The surface we'll be looking at belongs to a WXG100 family type VII secretion target from Blautia. It is a long, almost entirely helical face, rich in leucine, isoleucine and methionine, with polar and charged side chains among them. Our binder was a three-helix miniprotein of 89 residues. None of these binders was made or tested, so every structure and outcome here is a computed prediction.

Here is the target: MCDRQEIQYNFQQALTQADKLDDVADCLRRISENSMEESMKTLTSAWNGESAIVFLEKEDLLKNNIKDTAVNIRYIADTLRHLARNVYNAEMEALGNRKGREKISGDL

And here is the starting binder: SPAIRRAKRAIRELIEIVDELLEVAAELKEMVEEMERLPELIRHNASDRERVEELRRLLEEYIEQNSDFEDLREDLEAKLRELEEEERR

Co-folded model of the target and the binder:
Amino acid sequence: MCDRQEIQYNFQQALTQADKLDDVADCLRRISENSMEESMKTLTSAWNGESAIVFLEKEDLLKNNIKDTAVNIRYIADTLRHLARNVYNAEMEALGNRKGREKISGDL
Amino acid sequence: SPAIRRAKRAIRELIEIVDELLEVAAELKEMVEEMERLPELIRHNASDRERVEELRRLLEEYIEQNSDFEDLREDLEAKLRELEEEERR
Repeated sequence: MCDRQEIQYNFQQALTQADKLDDVADCLRRISENSMEESMKTLTSAWNGESAIVFLEKEDLLKNNIKDTAVNIRYIADTLRHLARNVYNAEMEALGNRKGREKISGDL
Repeated sequence: SPAIRRAKRAIRELIEIVDELLEVAAELKEMVEEMERLPELIRHNASDRERVEELRRLLEEYIEQNSDFEDLREDLEAKLRELEEEERR
């Protein structure tokens, strides 16, 4: 039961949410590919021994998990866009059907 | 020592990274709540509903990593304190 402006507003809100998810994915990719790589280099040059090895192994695992999370979040954003378009198309079709019925009702 | 100061800087940078990850988890929690308010956008068939539930599960799996991020933060804070004690010797 939405008019045209409501259908368009709801579609834009879903796309805005998907864009926010992409921004999060970009942030996580920057963290994993840039920030963590630079910290690992600094730590390796400044800290030797078995305790440094344990921390570097933990950091590498975390880096890979964050990288995978960024990929998953992009998948979520793309799926949300797909679902939003399906809803938009269905609502616009329903609106067109109501306008067709209004045309029939008045004459003779 | 220069080596200790570089190690402390690297550890502080890692703590900032963990804090960013926790902020991301908080932002994703808000987005999960917003996704639950979109039933009109995804009402049309069971396949769309199943996709929304899968998306919610994926986001919640990341949010569940908060305890791992907090544990790593505690380890980094402890190591920072160790290096500060070494500097005082």

The binder's first helix ran along the target from Leu43 to Gln17, its second sat by the target's Val87, and its third ran back from the target's Leu83 to Trp47. A script chose the mutations, and each mutant was built on the running best and compared with it.

## Mutant 1: L55N

We begin in the binder's third helix, where Leu55 rested against the target's Ile76 and Thr79. Per the model, L55N probably lowered affinity. No reliable pose emerged, so there were no new contacts to inspect, but a polar amide was presumably a poor partner for isoleucine's hydrocarbon.

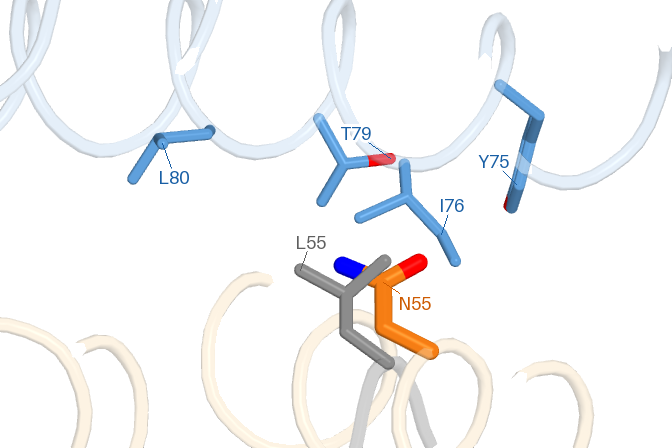
L55N near the target's Tyr75, Ile76, Thr79 and Leu80, with the old side chain gray, the new one orange and target residues blue. In every panel, a dashed line is a polar contact in that particular model; the description keeps to bonds found in a majority of the models.

## Mutant 2: L38F

The binder's Leu38, in the loop after the first helix, touched the target's Leu80. L38F was predicted to leave binding about as potent as before. The ring kept Leu80 and also reached the target's Ala14, suggesting spare room but little reward for filling it. Leucine stayed.

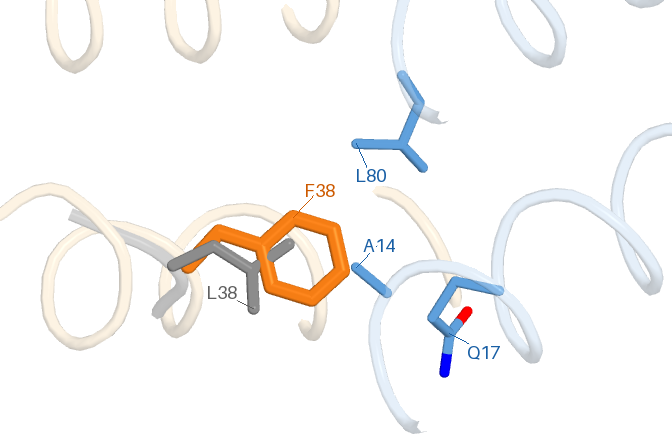
L38F with the target's Ala14, Gln17 and Leu80.

## Mutant 3: E20D

In the binder's first helix, Glu20 formed a salt bridge with the target's Arg30 and leaned on its Ile31. The prediction for E20D was a probable impairment. The model could not place this binder with confidence. Aspartate keeps the charge but is one carbon shorter, so reach may have mattered.

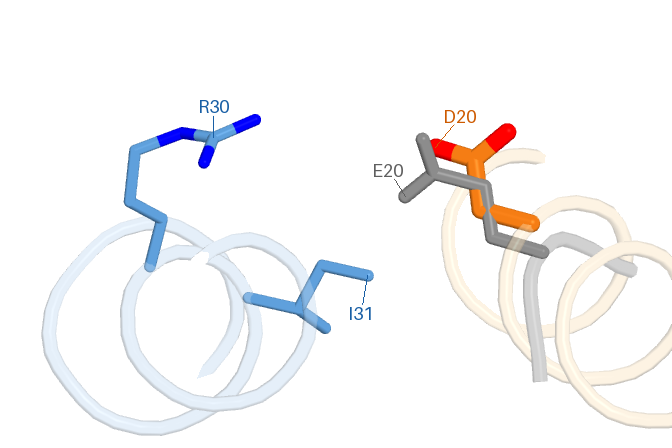
E20D with the target's Arg30 and Ile31.

## Mutant 4: L55I and Y62I

Both mutations fell in the binder's third helix, where Leu55 met the target's Ile76 and Thr79, and Tyr62 its Thr69. Per the model, the pair probably reduced affinity. Again the pose was uncertain. Isoleucine branches close to the backbone and suits helices less well than leucine, though we can't assign the loss to either mutation.

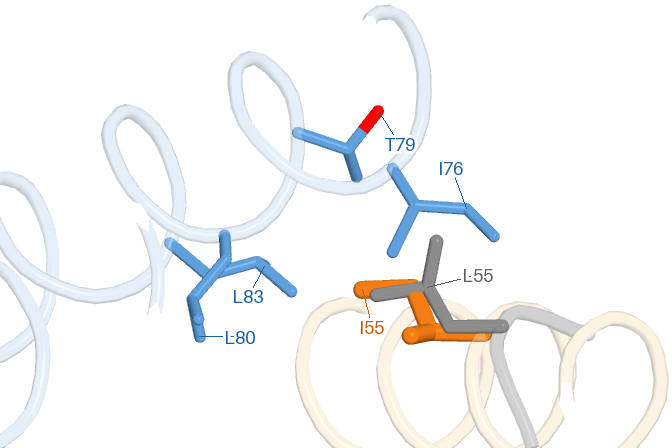
L55I with the target's Ile76, Thr79, Leu80 and Leu83.

## Mutant 5: E13Q and L38Y

The binder's Glu13, in the first helix, only grazed the target's Ser39, while its Leu38 lay against the target's Leu80. Together, E13Q and L38Y were expected to leave potency much the same. Gln13 still just brushed Ser39, and Tyr38 traded Leu80 for the target's Ala14 and Gln17. As before, the loop seemed to tolerate a ring, and neither mutation was kept.

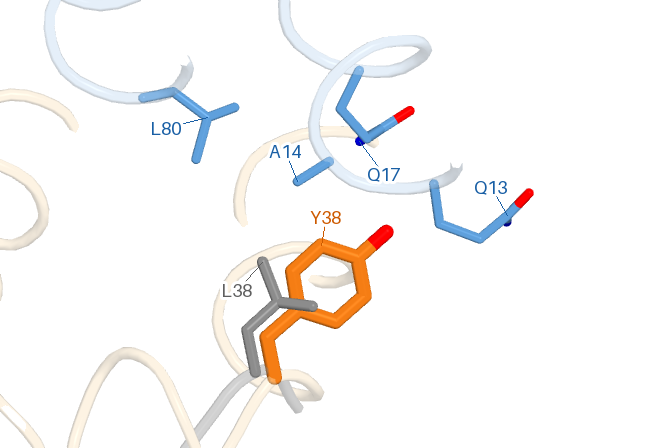
L38Y with the target's Gln13, Ala14, Gln17 and Leu80.

## Mutant 6: I17F and M31I

In the binder's first helix, Ile17 sat against the target's Ser35 and Met36, and Met31 against its Lys20 and Leu21. The computed verdict on I17F with M31I was a probable improvement, and this became the running best.

Phe17 kept both partners and added the target's Ile31, while the binder's new Ile31 still met Lys20 and Leu21. The first helix gained contacts elsewhere, and the third lost some. A broad ring may have covered this hydrophobic stretch more fully, but neither mutation was tried alone.

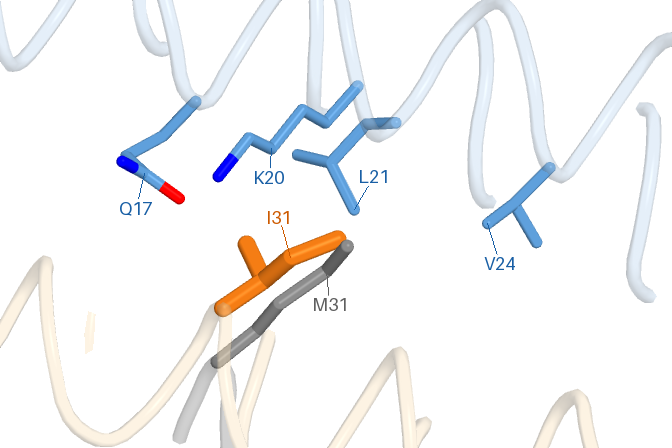
M31I with the target's Gln17, Lys20, Leu21 and Val24.

## Mutant 7: L55V

By now the binder's Leu55 bridged the target's Leu21 and Ile76. Per the model, L55V probably weakened affinity. Valine touched Ile76 and Thr79 but no longer reached Leu21, and the binder's Phe17 lost the target's Met36. Taken with asparagine and, less cleanly, isoleucine, this suggests the site needed leucine's shape as well as its hydrophobicity.

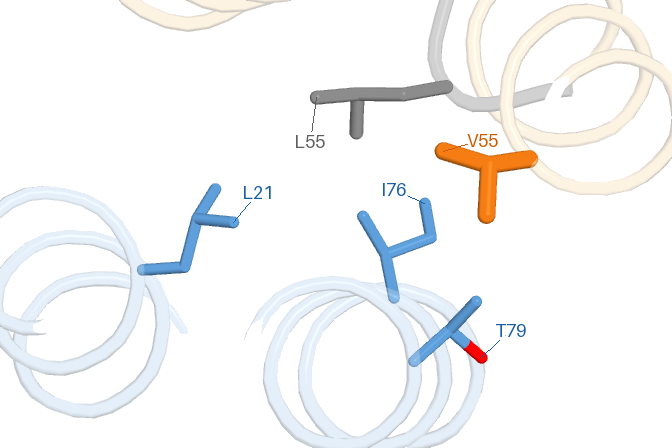
L55V with the target's Leu21, Ile76 and Thr79.

## Mutant 8: D48E and Q65H

At the start of the binder's third helix, Asp48 lay against the target's Leu83. Farther along, Gln65 skimmed the target's Leu62, Asn65 and Thr69. In the model, D48E with Q65H seemed to make a less potent binder. Glu48 still put a charge beside Leu83, His65 found no lasting partner, and the binder's Leu55 lost the target's Leu21. Either mutation could have been responsible.

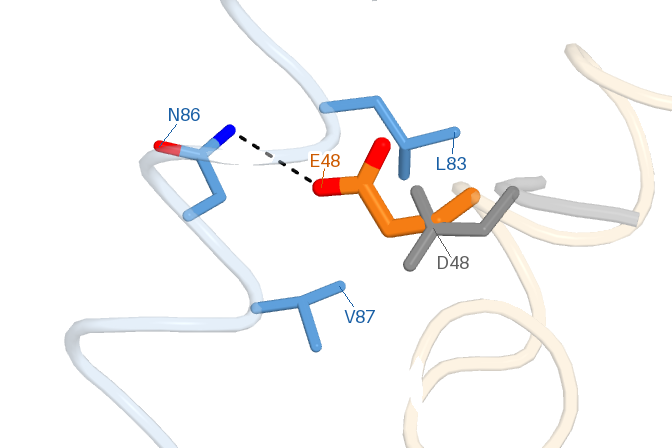
D48E with the target's Leu83, Asn86 and Val87.

## Mutant 9: E27R

The binder's Glu27, in the first helix, touched the target's Val24. E27R came out as a probable improvement in predicted binding and joined the running best. Arginine touched the same valine, so the contacts don't explain the gain. Reversing the charge near the target's Asp23 might have helped, although no salt bridge appeared.

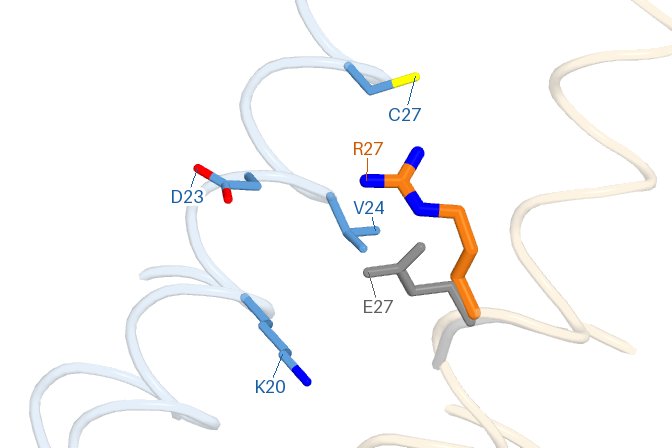
E27R with the target's Lys20, Asp23, Val24 and Cys27.

## Mutant 10: D68S

Late in the binder's third helix, Asp68 rested on the target's Leu62. Per the model, D68S probably lowered affinity a great deal. Serine made no steady contact, and the binder's distant Arg27, Ile31 and Met35 each lost one. Serine may have been too small, or may have destabilized the helix, but the local change hardly accounts for so large an effect.

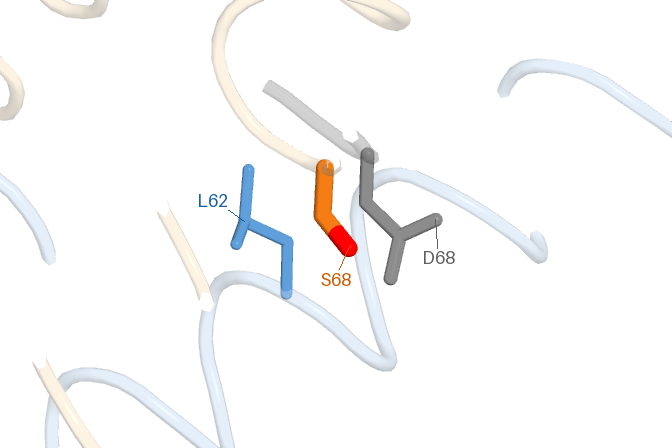
D68S with the target's Leu62.

## Mutant 11: L14Y and L72V

The binder's first-helix Leu14 nestled among the target's Met36, Ser39 and Met40, and its third-helix Leu72 met the target's Phe55 and Glu59. L14Y with L72V was predicted to make the binder less potent. Tyr14 kept Met36 and reached Phe55 but gave up Ser39 and Met40, while Val72 retained only Phe55. Tyrosine may have been too bulky, valine too short, or both.

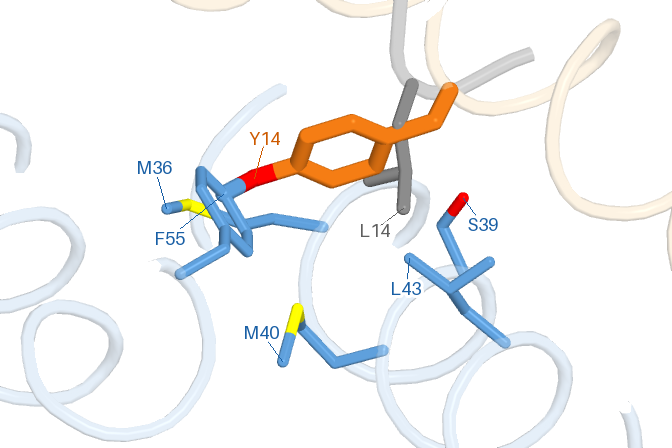
L14Y with the target's Met36, Ser39, Met40, Leu43 and Phe55.

## Mutant 12: L58Y

Midway along the binder's third helix, Leu58 contacted the target's Asn72, Ile73 and Ile76. For L58Y, the model pointed to a probable impairment. Tyrosine hydrogen-bonded to Asn72 but left both isoleucines, and that bond apparently did not repay the lost hydrophobic contact.

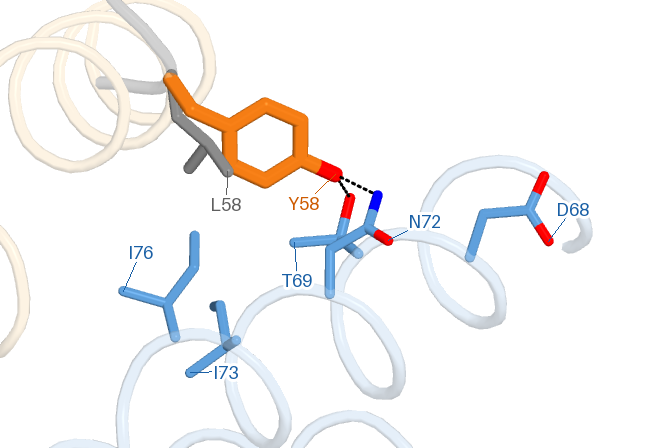
L58Y with the target's Asp68, Thr69, Asn72, Ile73 and Ile76.

## Mutant 13: R6Q

Near the binder's N-terminus, Arg6 made only glancing contact with the target's Thr42. Per the model, R6Q probably cut affinity sharply. Glutamine actually settled against Thr42, so the local contacts don't explain this. Far away, the binder's Glu40 came close to the target's Glu6, a potentially repulsive pairing, but the link to the mutation was unclear.

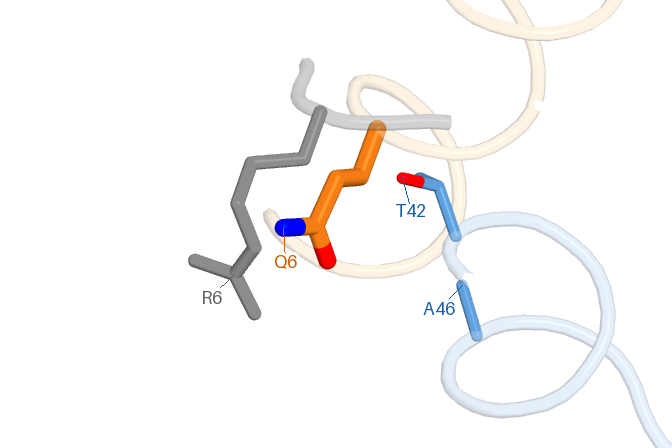
R6Q with the target's Thr42 and Ala46.

## Mutant 14: L58R

We return to the binder's Leu58, set against the target's Asn72, Ile73 and Ile76. L58R was expected to bind less potently than the running best. Arginine only brushed the target's Tyr75 and Ile76. Like tyrosine, it put a longer, polar-tipped side chain where a compact hydrophobic one seemed to fit.

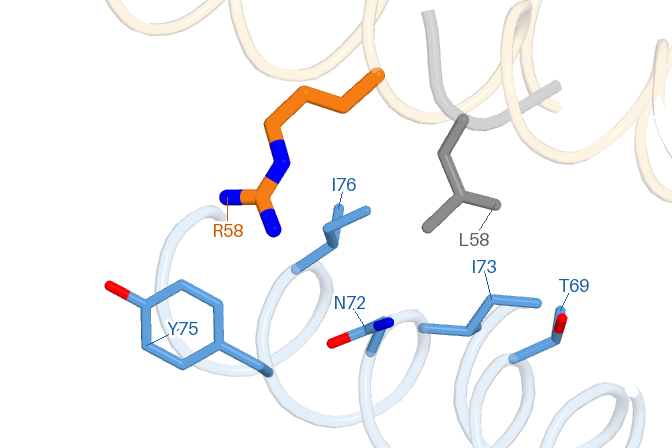
L58R with the target's Thr69, Asn72, Ile73, Tyr75 and Ile76.

## Mutant 15: D48A

The binder's Asp48 still lay against the target's Leu83. D48A registered as a probable improvement in the model and was carried forward. Alanine kept Leu83, and the neighbors rearranged: the binder's Asn45 reached the target's Val87, its Ser47 met Leu83, and its Arg51 moved from Leu83 to Leu80. Removing a charge from this hydrophobic patch plausibly helped, which also fits the lack of any predicted gain in the mutant carrying glutamate here.

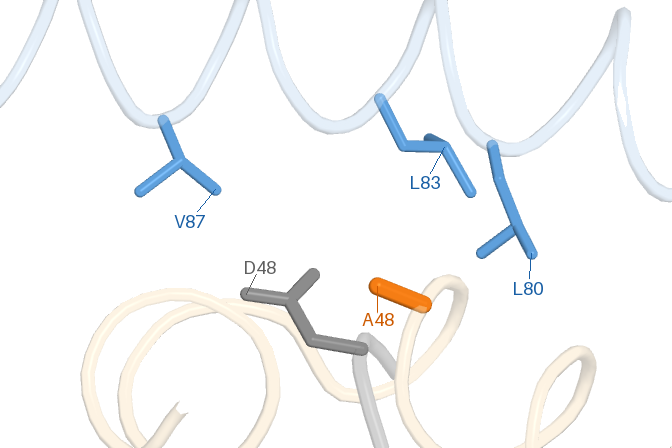
D48A with the target's Leu80, Leu83 and Val87.

## Mutant 16: I42L

In the binder's second helix, Ile42 had no steady contact with the target. Per the model, I42L probably lowered affinity substantially. Leucine reached the target's Val87, but the whole pose shifted. Although the binder's Glu34 gained polar bonds to the target's Gln17 and Lys20, its Leu14, Phe17 and Met35 each lost a contact. Isoleucine may have helped hold the binder's own helices in position.

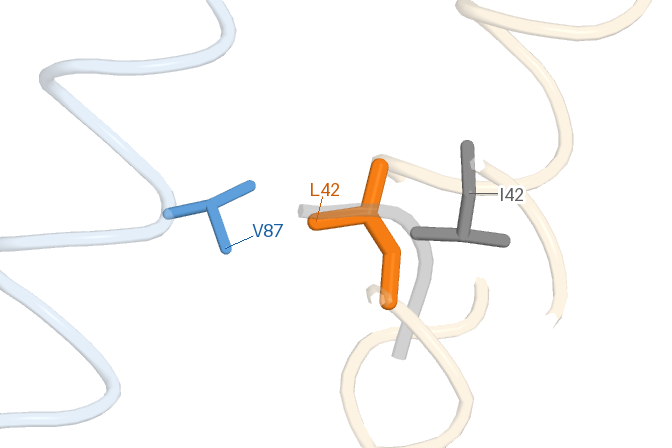
I42L with the target's Val87, the old binder laid onto the new pose.

## Mutant 17: L41A

Next door, the binder's Leu41 covered the target's Ala84 and Val87. L41A was predicted to leave the binder far less potent. Alanine kept only Val87, and this pose shifted too, with the binder's Phe17 losing the target's Ser35. Leucine's bulk probably anchored this end of the interface.

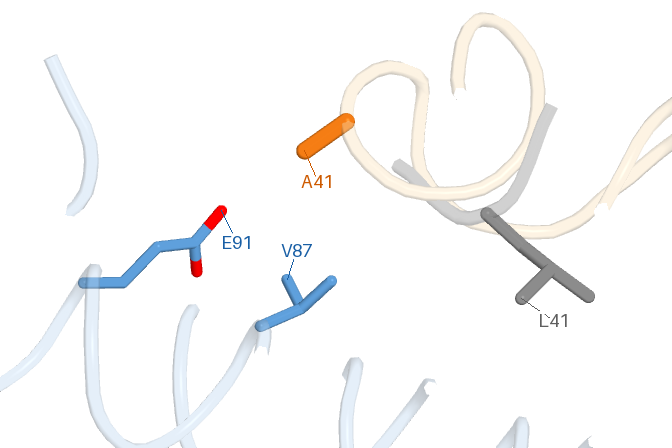
L41A with the target's Val87 and Glu91, the old binder laid onto the new pose.

## What this target wants

The best design overall was mutant 15, carrying I17F, E27R, M31I and D48A. It was predicted to bind far better than the starting binder, with a confidently modelled interface.

Here is its sequence: SPAIRRAKRAIRELIEFVDELLEVAARLKEIVEEMERLPELIRHNASARERVEELRRLLEEYIEQNSDFEDLREDLEAKLRELEEEERR

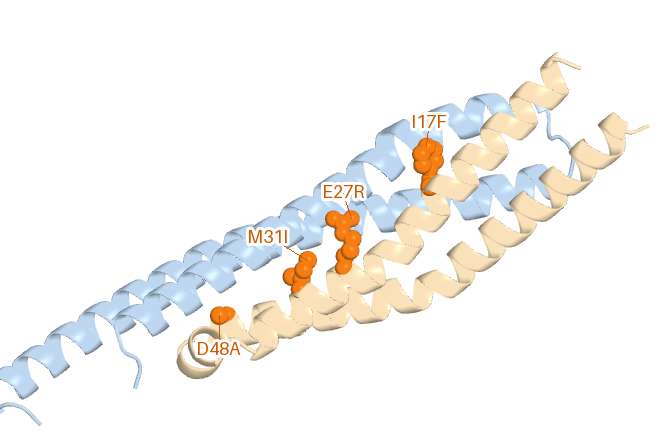
The whole final complex, with the target pale blue, the binder pale orange and side chains that differ from the start as orange spheres.

So, what did the predictions favor? Mostly, well-fitted hydrophobic side chains along the whole face. The clearest cases were the binder's Leu41 on the target's Ala84 and Val87, Leu55 on its Leu21 and Ile76, and Leu58 by its Asn72 and Ile73. The binder's Phe17 and Ile31 were favored as a pair, facing the target's Met36 and Leu21 respectively. Its Leu14 and Leu72, by the target's Met40 and Phe55, seemed best left alone, though they were only changed together.

Charge needed careful placement. The predictions favored full-length glutamate at binder position 20 for the target's Arg30, arginine over glutamate at 27, and small, neutral alanine at 48 against the target's Leu83. Position 38 accepted aromatic rings without benefit.

They argued against shortening the binder's leucine anchors, or trading their hydrophobic contact for polar groups, even when a hydrogen bond resulted. They also favored keeping the binder's Arg6, Ile42 and Asp68, which touched the target little or not at all, yet whose replacements brought some of the largest predicted losses.